Scientist: The target is a DUF5988 family protein from Streptomyces, and the stretch used here may be one domain of it. Its sequence is: MSVKEVSVLLCGGPLEGAPESERLVRVSDPQQTFKLFKGNRYEHFLPSSESRVVSGQEVPVFLWSHRTFVAE
The binder is a nanobody of 123 residues, and its starting sequence is: QVQLQESGGGLVQPGGSLRLSCAASGDTSNIVNNGWYRQAPGHQRELVAVKWASGLTYYTESVKGRFTISRDNARKMVYLQMNSLKPEDTAVYYCNARKLIREGGRLELYAYWGQGTQVTVSS

Modelled complex:
Amino acid sequence: MSVKEVSVLLCGGPLEGAPESERLVRVSDPQQTFKLFKGNRYEHFLPSSESRVVSGQEVPVFLWSHRTFVAE
Amino acid sequence: QVQLQESGGGLVQPGGSLRLSCAASGDTSNIVNNGWYRQAPGHQRELVAVKWASGLTYYTESVKGRFTISRDNARKMVYLQMNSLKPEDTAVYYCNARKLIREGGRLELYAYWGQGTQVTVSS
């Protein structure tokens, strides 16, 4: 059984200024927080009211909110 | 706080149509998107459709071309028009809304759910 995935654009925080390839991700539920793993932390991106056109496709925008650190 | 109330569920024959309604009350500011989910007995709740404030829509593959999500901001209503219904569409359908609010230097995402309305497609 395959999971349906939706392309979304991550904006802000540690990805400000990053190339599109790092900011465009696929998610299984576009209404849920996306957590980007960075070894010792998670960067939290939340669904927003915005969308952007990326390569001819309109995708929803997720906005950076905060980070949390992995407990040792 | 937002309160959501679904209506419009019922029993329908295969090939038939139903229109579900989701009435919102309370503070509807800062809603970033609205969704419909469904849950059949013995299955996990699955996403059916999303309508973003931007106007963008998403539909799960099994309902594309048959279901339409819409929003009437003046009446604070979200609808799911379901056409060409199949027995596999039988489920409890839930509407939800998500708010994005800046609090204390971070963004917070809040989810609000209705109680569900039963849709049964049976010959």
């Amino acid at each position: 059984m395959s999971v349906k995935e939706v392309s979304v654009l991550l904006c802000g925080g540690p990805l400000e200024g990053a190339p599109e390839s790092e900011r465009l991700v696929r998610v299984s539920d576009p209404q849920q927080t996306f957590k980007l793993f960075k070894g010792n932390r998670y960067e939290h991106f939340l669904p927003s009211s915005e969308s952007r056109v990326v390569s001819g496709q309109e995708v929803p925008v997720f906005l950076w909110s905060h980070r949390t650190f992995v407990a040792e | 706080q937002v309160q959501l109330q679904e209506s419009g569920g019922g029993l329908v024959q295969p090939g038939g149509s139903l229109r579900l309604s989701c009435a919102a009350s309370g503070d509807t500011s800062n809603i970033v998107n609205n969704g419909w989910y469904r849950q059949a007995p013995g299955h996990q709740r699955e996403l059916v459709a999303v309508k973003w404030a931007s106007g963008l829509t998403y539909y799960t593959e099994s309902v594309k071309g048959r279901f339409t999500i819409s929003r009437d901001n003046a009446r604070k209503m979200v609808y799911l028009q379901m056409n060409s219904l199949k027995p596999e569409d039988t489920a409890v359908y839930y509407c939800n809304a998500r708010k994005l609010i800046r609090e204390g230097g971070r963004l917070e995402l809040y989810a609000y759910w209705g109680q569900g309305t039963q849709v049964t497609v049976s010959s």
Where on the target does it sit?

Colleague: Across strands and the loops beside them. The nonpolar part of the site includes V6, L46, P47, V59, P60 and L63, with P30 in a loop. Among these lie polar residues: Q31, S48, S49, S51 and S65, plus E58 and H66. All three CDRs of the binder take part, helped by framework residues Y37 and L47. Numbers run sequentially along each chain, not by an antibody scheme. Structures and binding effects alike are computed here; none has been measured.

Scientist: Take CDR3 first. Would L107Y + L109M likely compromise the hold of the binder on the target?

Colleague: Yes, the predicted hold is weaker, so the parent sequence stays as it is. L107 lies against the target's L63 and S65, and its backbone hydrogen-bonds to S65. Y107 keeps that bond and L63 but loses the packing against S65. M109 still covers L46 and P47, as L109 does. Binder R106 also loses its hydrogen bond to H66. The larger, more polar tyrosine may suit this spot less well, but the two swaps aren't separated.

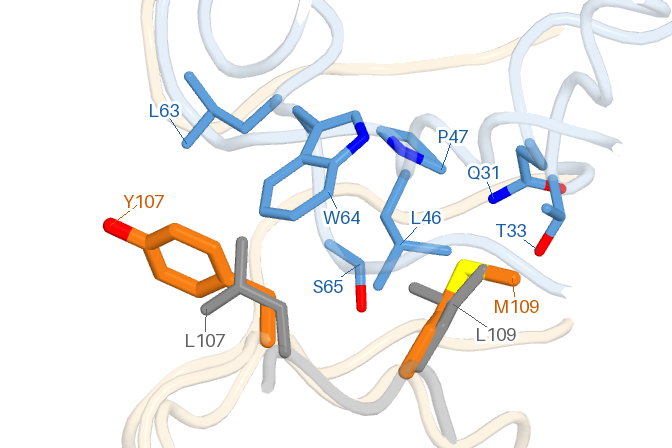
L107Y + L109M in close-up, with the old side chains in gray, the new ones in orange and target residues including L46, P47, L63 and S65 in blue. Here and below, any dashes link polar atoms that lie close in one sampled model; a bond that most other predictions lack is treated as absent in the text.

Scientist: Next, a step spanning CDR2 and CDR3. Does W52Y + R98N + R106L + L107Y strengthen how the binder holds onto the target?

Colleague: No, binding is predicted to get weaker, and the parent sequence is kept. Y52 stays against P30 and P60, as W52 does, and its side chain adds a hydrogen bond to P30's backbone. N98 gains one to Q31's backbone. The clearest loss is at 106: the arginine bonds to H66 and lies against it, while leucine has only a marginal contact with S65. Losing that polar partner may outweigh the gains, though four swaps together can't show which one matters.

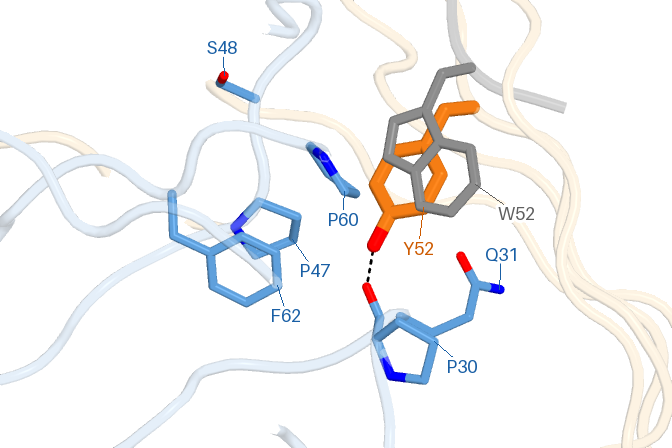
W52Y in close-up, with target residues including P30, Q31 and P60.

Scientist: Now position 52 in CDR2 alone. Tell me plainly whether W52F helps or harms the binder's binding.

Colleague: It helps, by prediction, and F52 is carried into the parent sequence. Both W52 and F52 rest on the target's P30 and P60, so the swap keeps an aromatic, nonpolar side chain in a smaller form. The contacts don't explain the gain: none is added here, and binder S54 loses its hydrogen bond to S51. A better fit for the smaller ring is possible, but that is a guess.

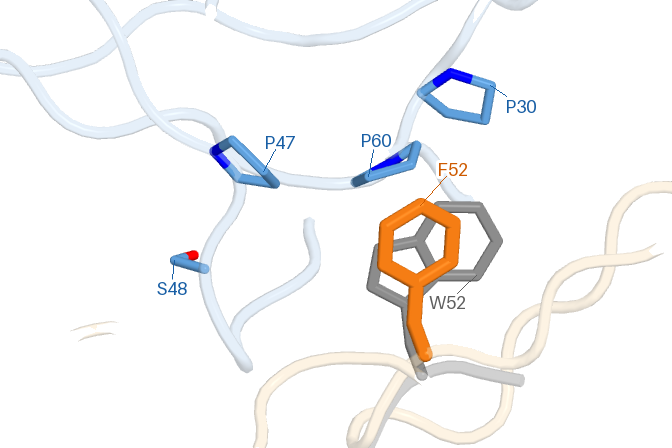
W52F in close-up, with target residues P30, P47, S48 and P60.

Scientist: Over to CDR1. How would V32R change the interaction with the target?

Colleague: It would weaken it, by a large predicted margin, so V32 stays. The valine sits against S48 and S49. The arginine has only slight contact with them and with P47, and nearby contacts go too: Y37 leaves Q31, L100 leaves S48, and R98 loses its hydrogen bond to Q31's backbone. A long, charged side chain probably fits poorly where a small nonpolar one sat, especially as it finds no acidic partner.

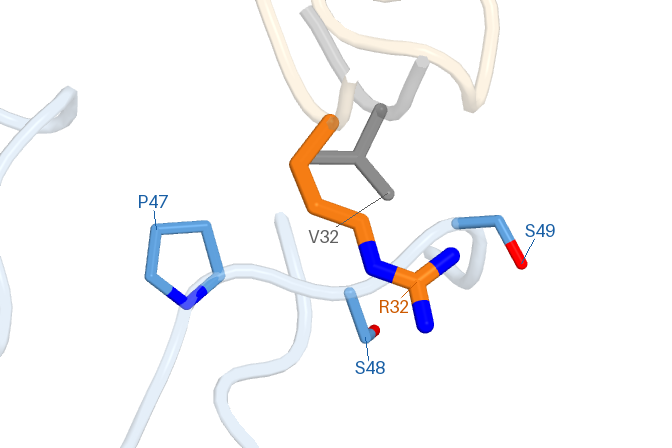
V32R in close-up, with target residues P47, S48 and S49.

Scientist: Back to 107 in CDR3. Can L107G be regarded as beneficial for engagement of the target?

Colleague: No, it is predicted to be detrimental, and the parent sequence keeps L107. Glycine retains the backbone hydrogen bond to S65 but has no side chain to cover L63 and S65. Some neighbours shift: V32 trades S49 for P47, L109 reaches Q32, and L100 leaves S48. Since the backbone bond survives, the missing leucine side chain is the likeliest reason for the loss.

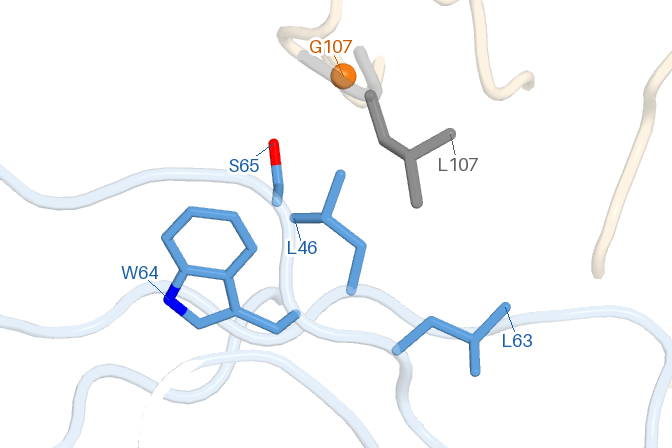
L107G in close-up, with target residues L46, L63, W64 and S65.

Scientist: Would S54Y, in CDR2, likely compromise the hold of the binder on the target?

Colleague: Yes, the predicted hold is weaker, and S54 stays. In the parent sequence S54 makes only light contact with S49, E50 and S51. Y54 lies firmly against all three and reaches P60 as well, so on contacts alone it looks like an improvement. The one listed loss is A53's packing against S49. Perhaps the bulky ring crowds a tight spot, but the contacts don't settle it.

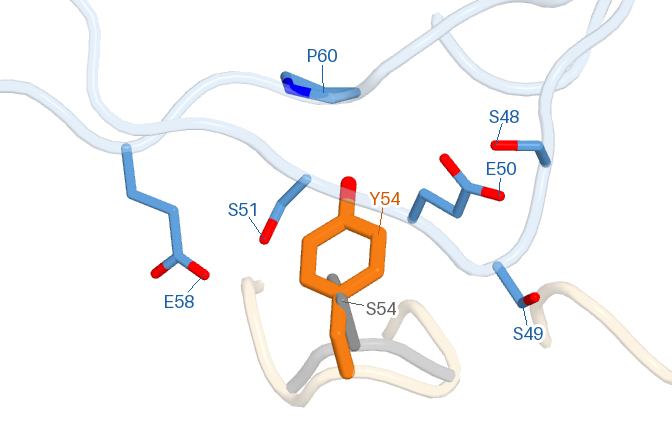
S54Y in close-up, with target residues including S49, E50, S51 and P60.

Scientist: A wider step: does N33Y + G35W + A53Q + R106L strengthen how the binder holds onto the target?

Colleague: No, binding is predicted to get far weaker, and none of the four is kept. In the parent sequence N33 hydrogen-bonds to Q31, G35 sits close to Q31, A53 lies on S49 and R106 bonds to H66. The model can't place the variant reliably on the target, so there are no new contacts to read. Two large aromatics entering CDR1 together may be too much bulk, but the blame can't be divided.

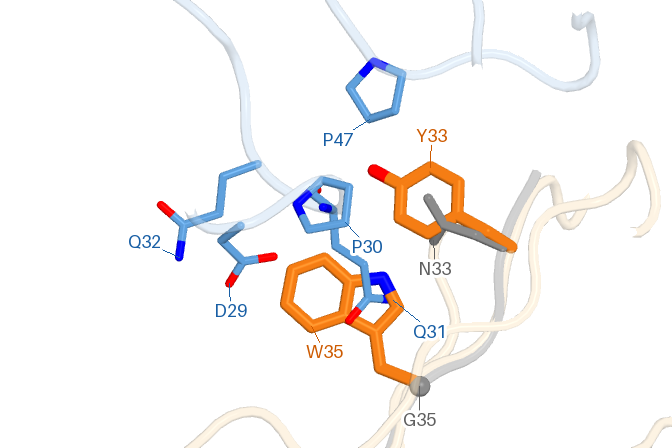
N33Y + G35W laid onto the earlier design's pose, with target residues including D29, P30, Q31 and P47.

Scientist: Staying in CDR2, tell me plainly whether A53L + L56F helps or harms the binder's binding.

Colleague: It helps, by prediction, and both swaps join the parent sequence. L53 still rests on S49, and F56 still covers E58, V59 and P60, as L56 does. The visible change is next door, where F52 now also reaches P47, S48 and S49. In addition, binder K64 no longer sits near the target's K4, which removes a clash of like charges. N33 does lose its packing on Q31. The wider nonpolar contact probably helps, but the pair doesn't show which swap brings it.

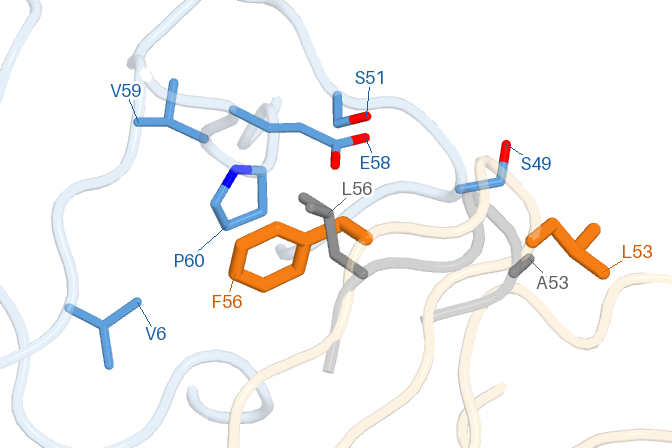
A53L + L56F in close-up, with target residues including S49, E58, V59 and P60.

Scientist: How would V50Y + F52N, also in CDR2, change the interaction with the target?

Colleague: It would weaken it, according to the prediction, and the parent sequence is unchanged. Y50 keeps V50's contacts with P30 and Q31. F52, however, covers P30, P47, S48, S49 and P60, and N52 replaces all of that with one hydrogen bond to S51. Y58 also loses its hydrogen bond to the target's E5. Giving up a broad aromatic contact for a small polar one is a plausible cause, though the tyrosine at 50 could contribute.

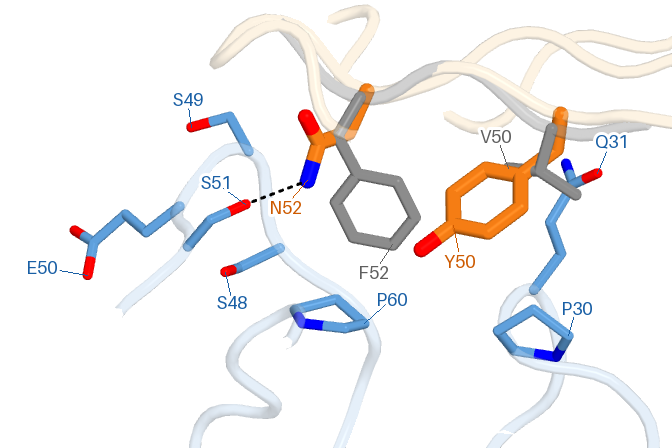
V50Y + F52N in close-up, with target residues including P30, Q31, S51 and P60.

Scientist: Position 56 can be tested alone. Can F56L be regarded as beneficial for engagement of the target?

Colleague: No, it is predicted to be detrimental, so F56 stays in the parent sequence. Leucine touches the same three residues, E58, V59 and P60, and N33 regains Q31. But F52 loses P47, S48 and S49, the very contacts that appeared when F56 arrived together with L53. So in this setting F56 seems to support its neighbour at 52, perhaps through its size.

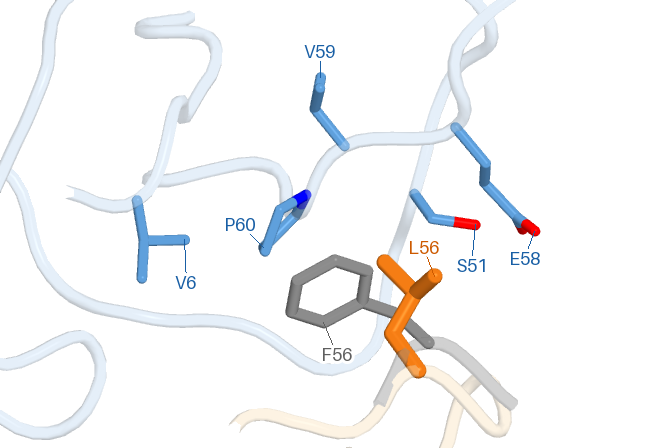
F56L in close-up, with target residues V6, S51, E58, V59 and P60.

Scientist: And a polar side chain there: would F56Q likely compromise the hold of the binder on the target?

Colleague: Yes, badly, by prediction, and F56 stays again. Q56 gains a side-chain hydrogen bond to the backbone of E58 but no longer covers V59 and P60. F52 retreats from P47, S48 and S49 just as it does with leucine, yet the predicted loss is larger. That fits a preference for a nonpolar side chain facing V59 and P60.

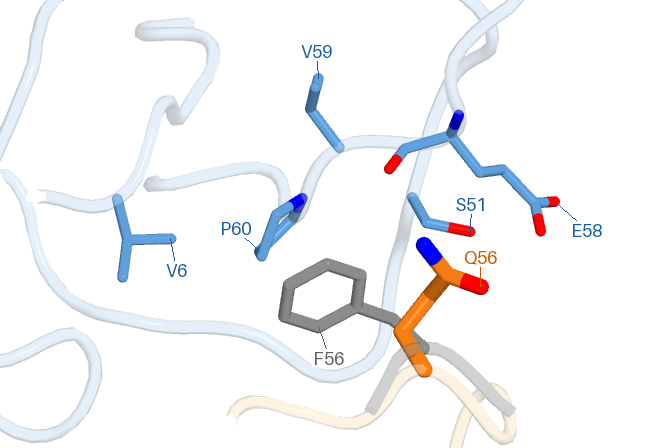
F56Q in close-up, with target residues V6, S51, E58, V59 and P60.

Scientist: Back to CDR3. Does L109Y strengthen how the binder holds onto the target?

Colleague: Yes, it is predicted to strengthen binding, and Y109 enters the parent sequence. L109 rests on L46 and P47. Y109 keeps both, extends to Q31 and T33, and its side chain hydrogen-bonds to Q31's backbone. Nearby, Y37 gains a hydrogen bond to Q32, while F52 gives up S48 and S49. Tyrosine probably suits this mixed surface because its ring covers the nonpolar part and its hydroxyl serves the polar part.

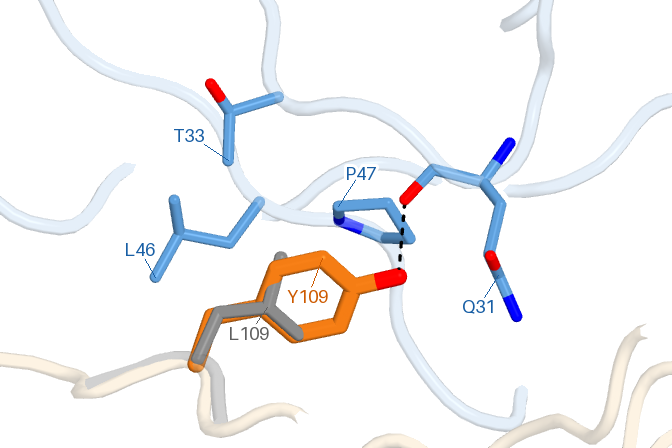
L109Y in close-up, with target residues Q31, T33, L46 and P47.

Scientist: Tell me plainly whether F52I + L53I + S54P + L100F helps or harms the binder's binding.

Colleague: It harms it, severely, by prediction, and nothing is carried forward. In the parent sequence F52 covers P30, P47 and P60, L53 rests on S49, and L100 sits on L46 and S48. S54 shares a backbone-to-backbone hydrogen bond with S49. The variant has no dependable placement, so its contacts can't be compared. Proline has no backbone NH to offer and stiffens the chain, which may hurt at 54, but the other three swaps are equally open to suspicion.

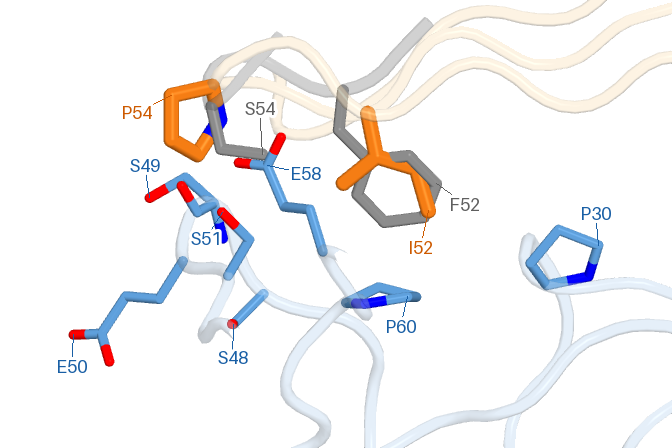
F52I + S54P in close-up, with target residues including P30, S49, E50 and P60.

Scientist: How would Y109I change the interaction with the target?

Colleague: It would weaken it greatly, by prediction, so Y109 stays. I109 still covers L46 and P47 but loses Q31, T33 and the hydrogen bond to Q31's backbone. Y37 also lets go of Q31 and Q32. R98 does gain a bond to Q31's backbone, evidently without making up the difference. Nonpolar contact alone seems to be too little here.

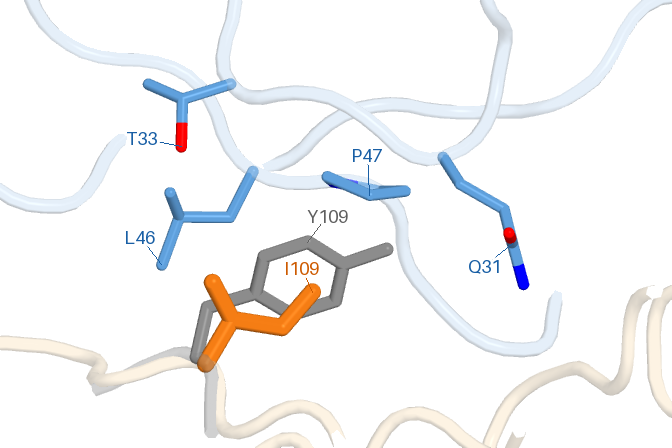
Y109I in close-up, with target residues Q31, T33, L46 and P47.

Scientist: Now a step across CDR1 and CDR2. Can N33L + L53A + F56L + Y58I be regarded as beneficial for engagement of the target?

Colleague: Yes, it is predicted to be beneficial, and all four join the parent sequence. L33 gives up N33's hydrogen bond to Q31 but still lies against it. A53 keeps S49, and L56 covers E58, V59 and P60. I58 holds V6 and P30 and adds P60. R98 now hydrogen-bonds to Q31, while Y37 loses its bonds to Q31 and Q32. More nonpolar contact around P60 may help. F56L alone is unfavourable in an earlier parent sequence, so its effect seems to depend on its neighbours.

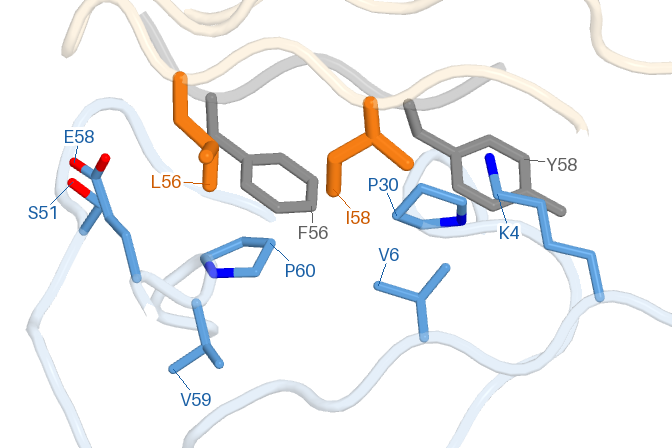
F56L + Y58I in close-up, with target residues including V6, P30, E58, V59 and P60.

Scientist: Would Y109D likely compromise the hold of the binder on the target?

Colleague: Yes, the predicted loss is large, and Y109 remains. D109 touches only L46, losing Q31, T33, P47 and the hydrogen bond to Q31's backbone. R98's bond to Q31 goes as well. A short, charged side chain is probably a poor match for the nonpolar surface of L46 and P47.

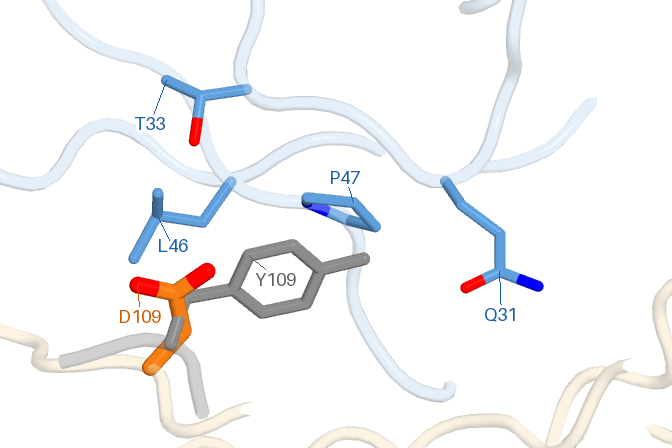
Y109D in close-up, with target residues Q31, T33, L46 and P47.

Scientist: Does L33M + S54G + L56F + L100V strengthen how the binder holds onto the target?

Colleague: No, binding is predicted to get far weaker, and the parent sequence stands. M33 keeps Q31 and adds P47. G54 holds its backbone bond with S49 but loses the one to S51 and the contact with E50. F56 exchanges V59 for S51, and V100 is left with faint contact to L46 and P47, where L100 sits firmly on L46 and S48. Lost side-chain contact at 54 and 100 may be to blame, but the swaps aren't separated.

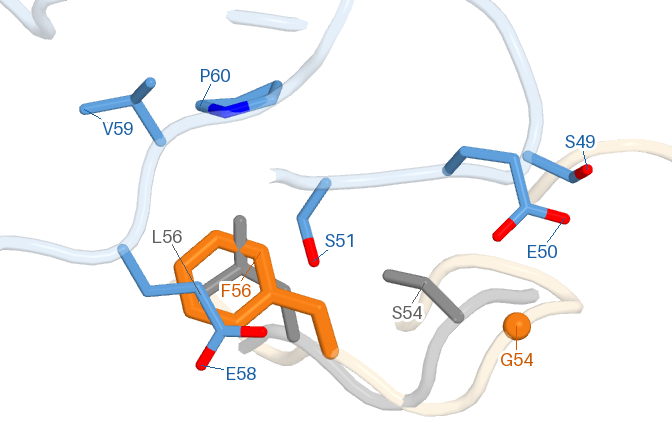
S54G + L56F in close-up, with target residues including S49, E50, S51, E58 and P60.

Scientist: Position 33 in CDR1 by itself, then. Tell me plainly whether L33Y helps or harms the binder's binding.

Colleague: It harms it, by a large predicted margin, and L33 stays. Y33 leaves Q31 for S65, lying against it and hydrogen-bonding to its backbone. The whole binder shifts on the target, and S54 loses its bonds to S49 and S51. The larger aromatic ring probably can't fit in the original placement, so its new bond comes at the expense of others.

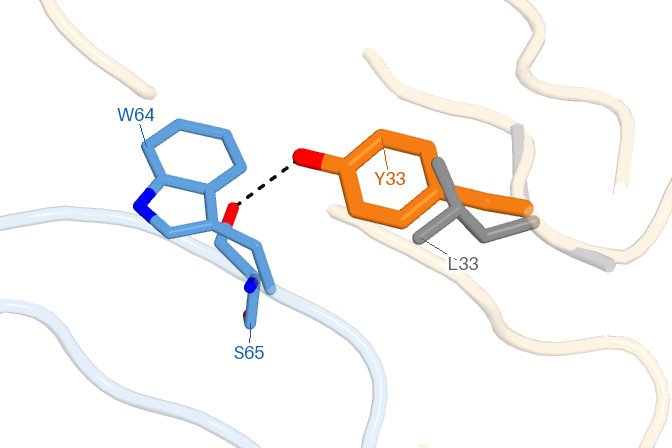
L33Y in close-up, with the old binder laid onto the new pose and target residues W64 and S65.

Scientist: Which sequence is best overall, then?

Colleague: The parent sequence as it now stands, with N33L, W52F, Y58I and L109Y relative to the start; positions 53 and 56 are back to their original A and L. It is predicted to bind far better than the starting design, and its modelled interface is confident. The sequence is: QVQLQESGGGLVQPGGSLRLSCAASGDTSNIVLNGWYRQAPGHQRELVAVKFASGLTIYTESVKGRFTISRDNARKMVYLQMNSLKPEDTAVYYCNARKLIREGGRLEYYAYWGQGTQVTVSS

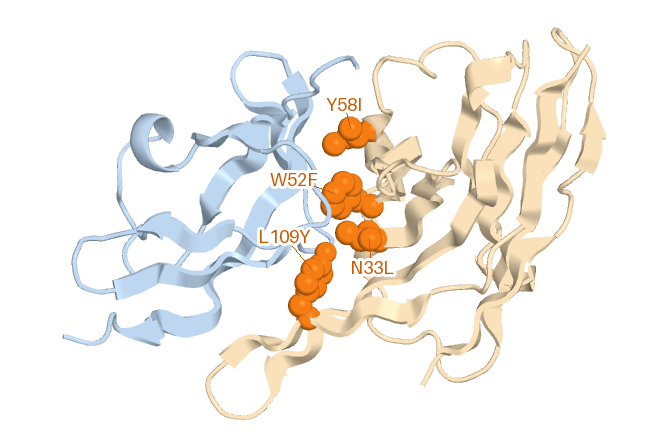
The whole final complex, with the target in pale blue, the binder in pale orange and the side chains that differ from the start as orange spheres.

Scientist: What does this target want from a binder?

Colleague: The predictions favor tyrosine at 109 most clearly: it covers L46 and P47 while bonding to Q31's backbone, and isoleucine or aspartate there costs a great deal. At 107 they favor leucine against L63 and S65, since glycine loses ground even with its backbone bond intact. At 52, phenylalanine does better than tryptophan near P30 and P60; the polar or branched replacements fail only in combined steps, so that lesson is softer.

Position 56 needs a nonpolar side chain over V59 and P60, and glutamine is a poor choice. Whether leucine or phenylalanine is better depends on the surroundings. Position 32 should stay small and nonpolar beside S48 and S49, not become arginine. Position 33 tolerates leucine against Q31, but tyrosine displaces the binder. Position 54 is best left as serine, close to S49 and S51: tyrosine alone weakens the predicted hold, and glycine and proline appear only in failed combinations. Isoleucine at 58, near V6, P30 and P60, comes with a gain but is never tested alone. Keeping R106 beside H66 looks prudent, because both steps that replace it with leucine do worse, though other swaps accompany it each time.

Above all, avoid putting charge or excess bulk where the binder meets this surface closely, and don't count contacts alone: S54Y gains several and is still predicted to bind less well.